Designing a nanobody against a viral metagenome RNA polymerase

The target is a DNA-directed RNA polymerase from a viral metagenome, possibly just one domain: MDLHPEVKPIFRNEVNDALKQPRITMPFFTKYEFVVLMSARAQQIAEGSKPLVSLDGLRTSDPRFLDRVVRREIEQRKLPYLIRRQLPSGLSEYWSAQELELIW

The starting binder is a 113-residue nanobody: QVQLQESGGGLVQAGGSLRLSCAASGNVEGILALGWYRQAPGKEREFVAAISRFGKAEYADSVKGRFTISRDNAKNTVYLQMNSLKPEDTAVYYCASYNLAYWGQGTQVTVSS

The site is mostly loop, comprising target Arg23 to Phe28, Thr30, Arg77 and Leu100 to Trp104, plus the helical Glu99. Exposed hydrophobic side chains lie there among a few charges. The binder meets them with all three complementarity-determining regions (CDRs) and with framework residues Tyr37 and Phe47. Numbering is sequential along each chain, without an antibody scheme.

All structures and binding effects here are computed, not measured, and may be mistaken. Each trial modifies the baseline, the best design up to that point.

Trial 1. Tyr98→Leu in CDR3 is expected to reduce affinity. The tyrosine lies against target Met26 and Thr30, and the variant has no reliable bound model. The shorter leucine may fill this space less well in the starting design.

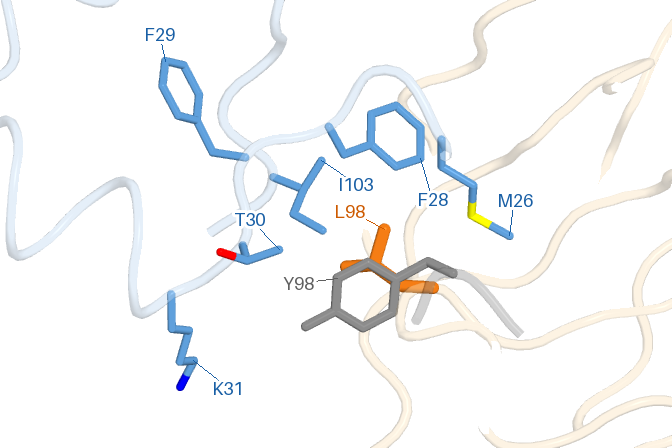
Tyr98→Leu near target Met26, Phe28 and Thr30, with the old side chain gray, the new one orange and target residues blue. Dashes in these pictures mark polar contacts in a single prediction; the text follows the consensus of the predictions, so the two can differ.

Trial 2. Ser52→Met, Lys56→His and Glu58→Trp, all in CDR2, together underperform in silico. Originally, Ser52 touches target Ile103, Lys56 forms a salt bridge with target Glu101, and Glu58 rests on target Pro27 and Phe28. The variant's placement is uncertain, but a mostly uncharged histidine would probably forfeit the salt bridge.

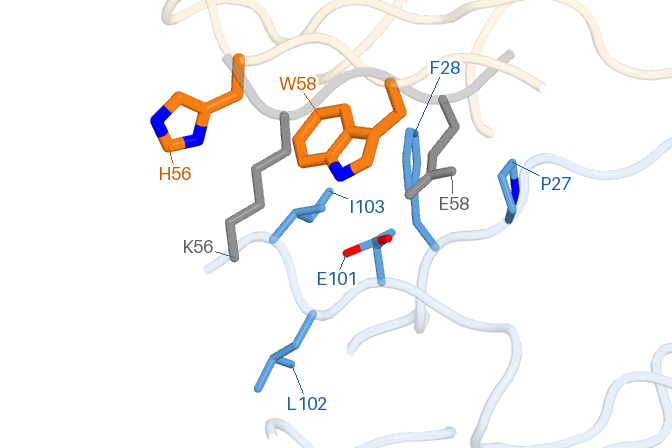
Glu58→Trp and Lys56→His near target Pro27, Phe28 and Glu101.

Trial 3. For Ser52→Gly, Ser97→Tyr and Leu100→Val, the predicted effect is negative. No dependable complex emerges. Glycine removes the side chain beside target Ile103, valine shortens the one on target Thr25, and tyrosine adds bulk where Ser97 only grazes target Met26. Any of these could be responsible.

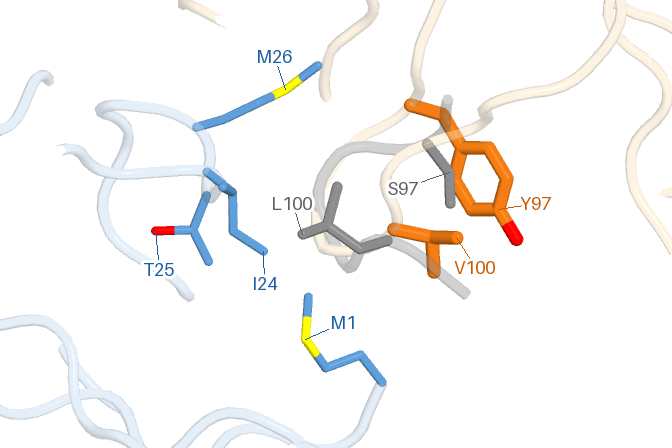
Leu100→Val and Ser97→Tyr near target Ile24, Thr25 and Met26.

Trial 4. Combining Leu32→Tyr, Ala50→Leu and Glu58→Met is computed to be unfavorable. In the baseline, Leu32 contacts target Ile103, and Ala50 sits against target Met26 and Phe28. Since an alanine already reaches them, leucine may crowd the interface, though the new complex is too uncertain to tell.

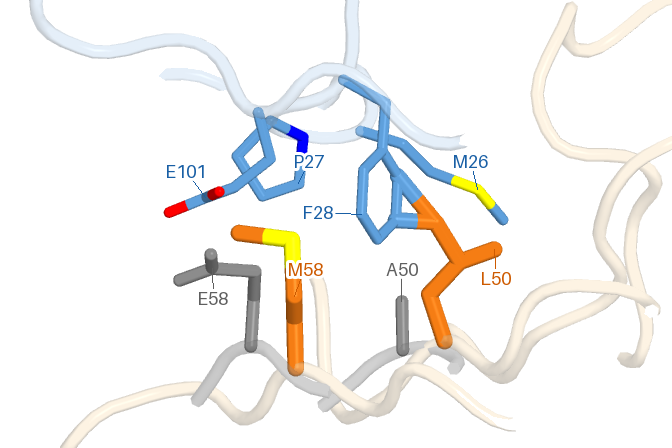
Glu58→Met and Ala50→Leu near target Met26, Pro27, Phe28 and Glu101.

Trial 5. Leu32→Gln in CDR1 leaves predicted affinity about the same. Glutamine keeps the contact with target Ile103, suggesting that this position does not strictly need a hydrophobic side chain. The baseline is retained.

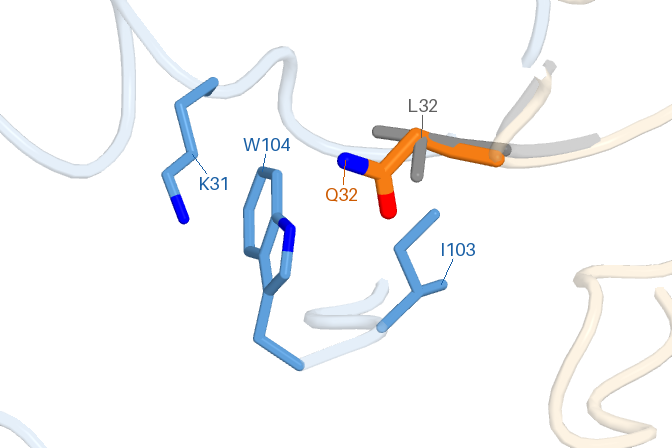
Leu32→Gln near target Lys31, Ile103 and Trp104.

Trial 6. With Leu34→Ile, Ser52→Thr and Glu58→Asp, affinity is expected to fall. These conservative substitutions leave no trustworthy pose. Leu34 only brushes target Met26, threonine adds a branch beside target Ile103, and aspartate keeps a negative charge near target Glu101 with less reach toward Pro27 and Phe28. Their effects cannot be separated.

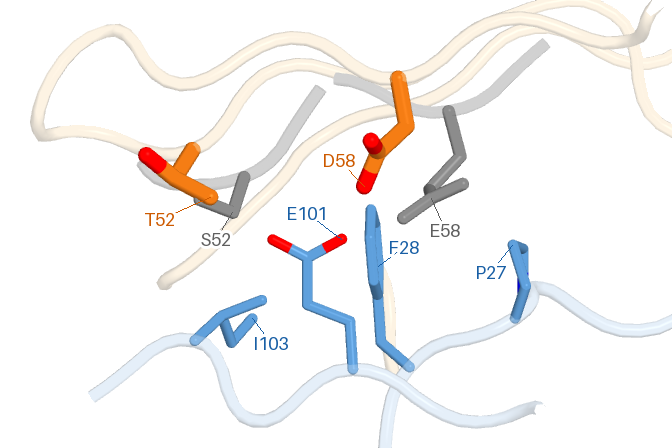
Glu58→Asp and Ser52→Thr near target Pro27, Phe28, Glu101 and Ile103.

Trial 7. Ser52→Tyr alone underperforms in silico. The small serine fits against target Ile103, whereas the variant cannot be positioned with confidence. A plausible reading is that this spot lacks room for a ring.

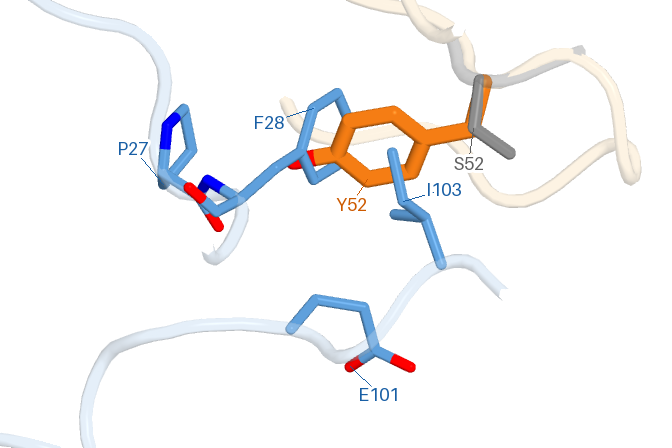
Ser52→Tyr, laid onto the baseline's pose, near target Phe28 and Ile103.

Trial 8. The predicted effect of Leu34→Ile, Gly35→Asn and Tyr98→Leu is negative. Leu34 and Gly35 lie at the fringe of target Met26, and the variant's binding mode is unresolved. Tyr98→Leu was unfavorable by itself, so little can be inferred about the other two.

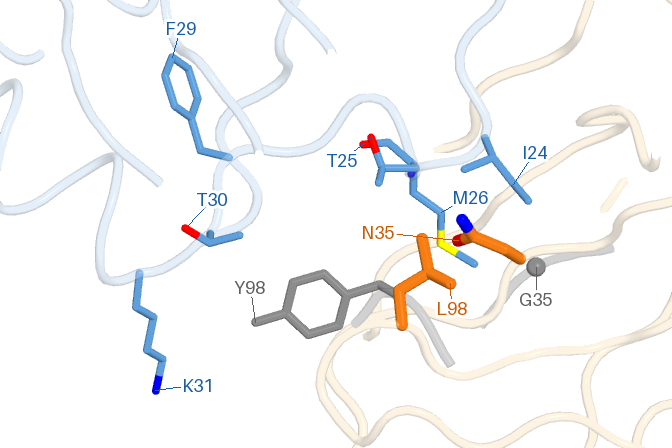
Tyr98→Leu and Gly35→Asn, laid onto the baseline's pose, near target Met26 and Thr30.

Trial 9. Ile51→Asp with Phe54→Asp is computed to be unfavorable. Ile51 scarcely reaches target Phe28, but Phe54 covers target Ile103 and Trp104. No firm pose results. Carboxylates are costly to strip of water and probably suit this nonpolar patch poorly.

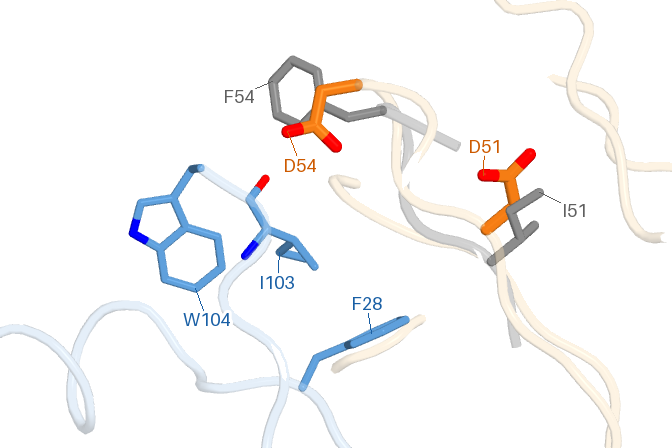
Phe54→Asp and Ile51→Asp near target Phe28, Ile103 and Trp104.

Trial 10. Leu32→Trp, Ala50→Ile and Phe54→Trp are together expected to reduce affinity. All three enlarge residues already touching the target: Leu32 at Ile103, Ala50 at Met26 and Phe28, and Phe54 at Ile103 and Trp104. Overfilling is possible, but there is no reliable structure to confirm it.

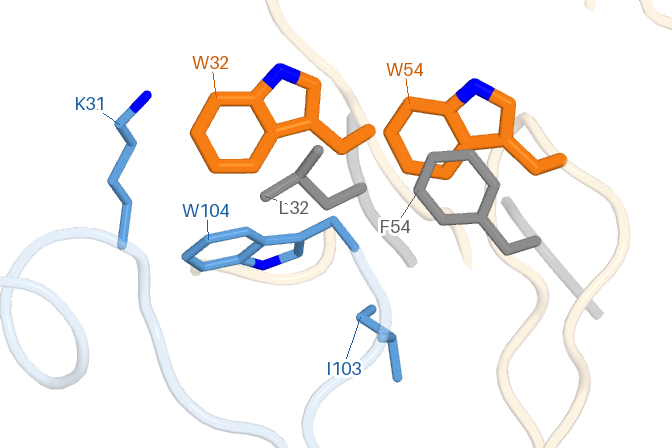
Leu32→Trp and Phe54→Trp near target Lys31, Ile103 and Trp104.

Trial 11. The pair Leu34→Tyr and Ser52→Ile underperforms in silico. Both add bulk, one near target Met26 and one against target Ile103, and the complex becomes uncertain. This fits limited room at binder position 52, although the tyrosine could also be responsible.

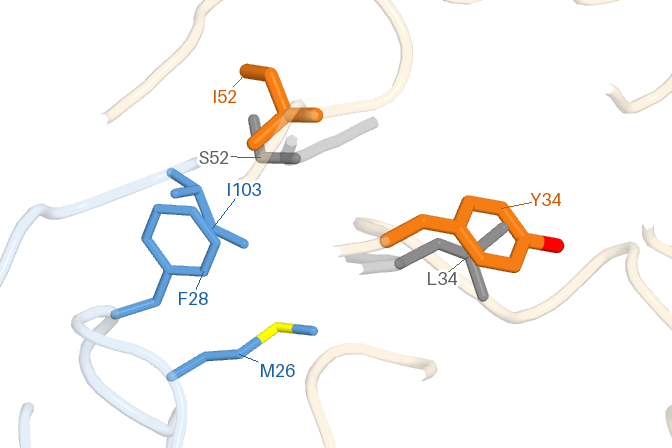
Ser52→Ile and Leu34→Tyr near target Met26, Phe28 and Ile103.

Trial 12. Glu58→Arg is expected to enhance affinity. The glutamate lay close to the like-charged target Glu101. Arginine removes that pairing, still rests on target Pro27 and Phe28, and donates hydrogen bonds to the backbone of target Pro27 and Glu99. These gains apparently outweigh its proximity to the positive target Arg77. The variant becomes the baseline.

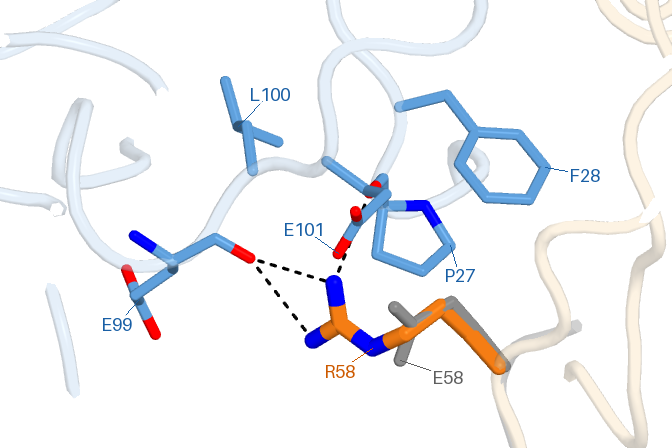
Glu58→Arg near target Pro27, Phe28, Glu99 and Glu101.

Trial 13. For Ser52→Phe, Arg58→Tyr and Tyr98→Met, the predicted effect is strongly negative. No credible pose remains. Tyrosine is unlikely to reproduce arginine's backbone hydrogen bonds, phenylalanine may crowd target Ile103, and methionine replaces the ring on target Met26. The loss belongs to the set as a whole.

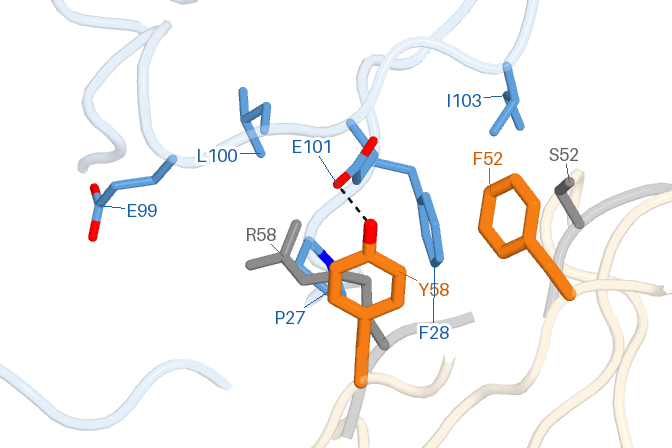
Arg58→Tyr and Ser52→Phe near target Pro27, Phe28, Glu99 and Ile103.

Trial 14. Tyr98→Leu, now alongside Arg58, is computed to be highly unfavorable. Tyr98 contacts just target Met26 in this baseline, yet the variant cannot be placed reliably. That modest contact does not explain so large a drop.

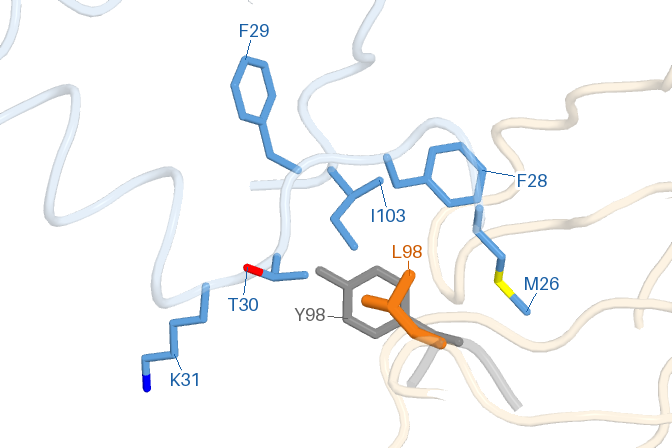
Tyr98→Leu near target Met26, Phe28 and Thr30.

Trial 15. Phe54→Ile with Ala101→Asp outperforms the baseline in silico. Isoleucine keeps the contact with target Ile103 but gives up Trp104. In CDR3, Asp101 hydrogen-bonds to the backbone of target Met1, which alanine only skimmed. Neither substitution is tested alone, so they share the credit, and both are carried forward.

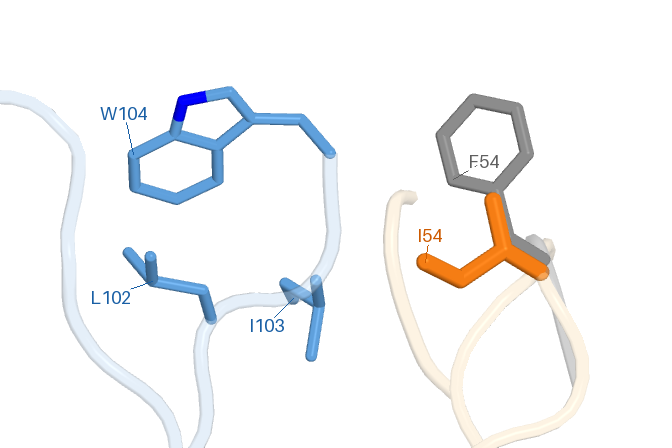
Phe54→Ile near target Leu102, Ile103 and Trp104.

Trial 16. Tyr98→Leu on this baseline is expected to reduce affinity. The tyrosine now makes only glancing contact with target Met26, while leucine settles against Met26 and Phe28, and binder Leu32 reaches target Trp104. However, binder Asp101 loses its hydrogen bond and lies near the like-charged target Asp2, which may offset the added packing.

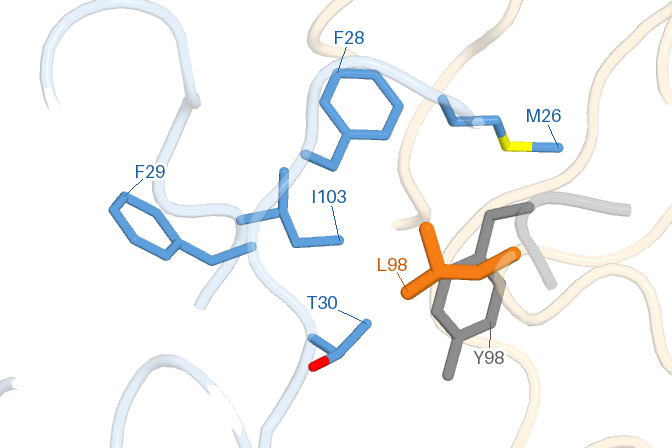
Tyr98→Leu near target Met26, Phe28 and Ile103.

Trial 17. Val28→Thr, Leu32→Asp and Arg53→Lys leave the predicted affinity essentially unchanged. Binder positions 28 and 53 make no lasting target contact before or after. Position 32 trades packing on target Ile103 for a salt bridge with target Lys31, perhaps an even exchange. The baseline stays.

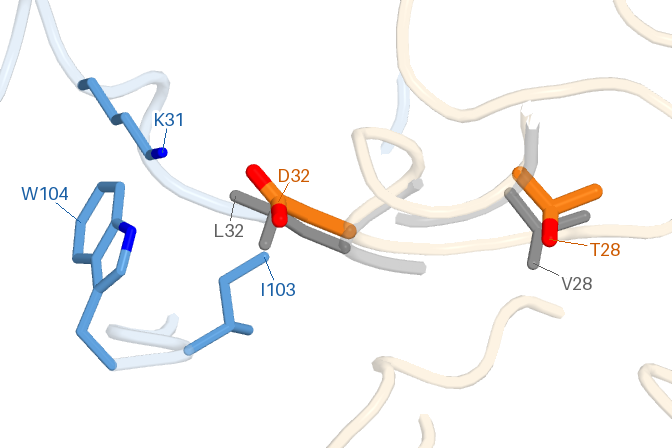
Leu32→Asp and Val28→Thr, shown with target Lys31, Ile103 and Trp104.

Trial 18. For Gly30→Ser, Leu32→Phe and Tyr98→Leu, the predicted effect is positive. Phe32 contacts target Trp104 where leucine met Ile103, and Leu98 now touches target Met26, Phe28 and Trp104. Binder position 30 has no steady target contact either way, and Asp101 loses its hydrogen bond to target Met1. Since Tyr98→Leu alone was always unfavorable, the gain seems to depend on its companions, perhaps through a hydrophobic cluster around Trp104. All three are kept.

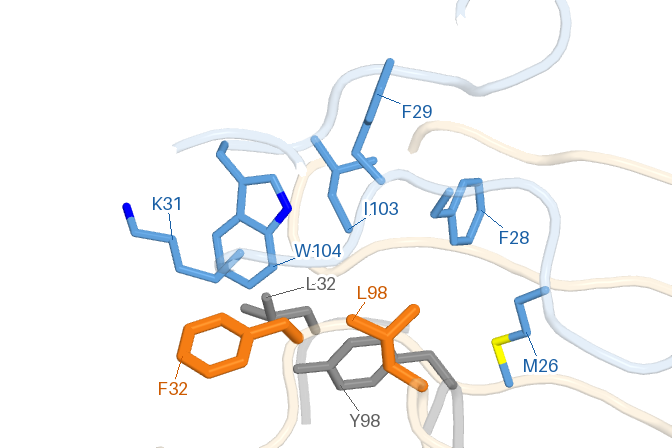
Tyr98→Leu and Leu32→Phe near target Met26, Phe28 and Trp104.

The best design overall comes from trial 18 and carries Gly30→Ser, Leu32→Phe, Phe54→Ile, Glu58→Arg, Tyr98→Leu and Ala101→Asp. It far outperforms the starting nanobody in silico, with a moderately confident interface.

Its sequence is: QVQLQESGGGLVQAGGSLRLSCAASGNVESIFALGWYRQAPGKEREFVAAISRIGKARYADSVKGRFTISRDNAKNTVYLQMNSLKPEDTAVYYCASLNLDYWGQGTQVTVSS

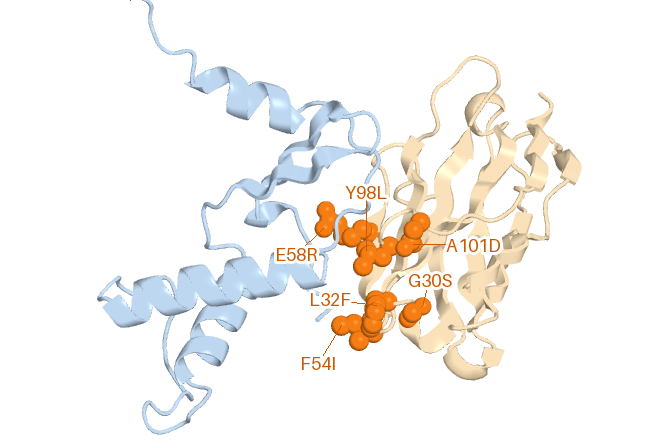
The whole final complex, with the target pale blue, the binder pale orange and side chains that differ from the start as orange spheres.

The predictions favor a binder that covers target Met26, Phe28, Ile103 and Trp104 with closely fitting, mostly nonpolar side chains. Small binder residues Ala33, Ala50 and Ser52 lie against target Phe28, Ile54 meets target Ile103, and Phe32 and Leu98 share target Trp104. Binder Tyr37, Phe47 and Leu100 cover target Ile24 through Pro27, with Tyr37 also hydrogen-bonding to the Ile24 backbone.

On the polar side, the models favor long, positive hydrogen-bond donors. Binder Arg58, the only substitution shown to help by itself, engages the backbone of target Pro27 and Glu99. Binder Lys56 pairs with target Glu101 and bonds to the Leu102 backbone.

The predictions discourage an acid at binder position 58 and leucine at 98 as a lone change. Every variant that replaced Ser52, enlarged Ala50 or put acids at 51 and 54 also underperformed, though only Ser52→Tyr was tested in isolation. Position 32 appears more forgiving, accepting polar or aromatic side chains depending on what accompanies them.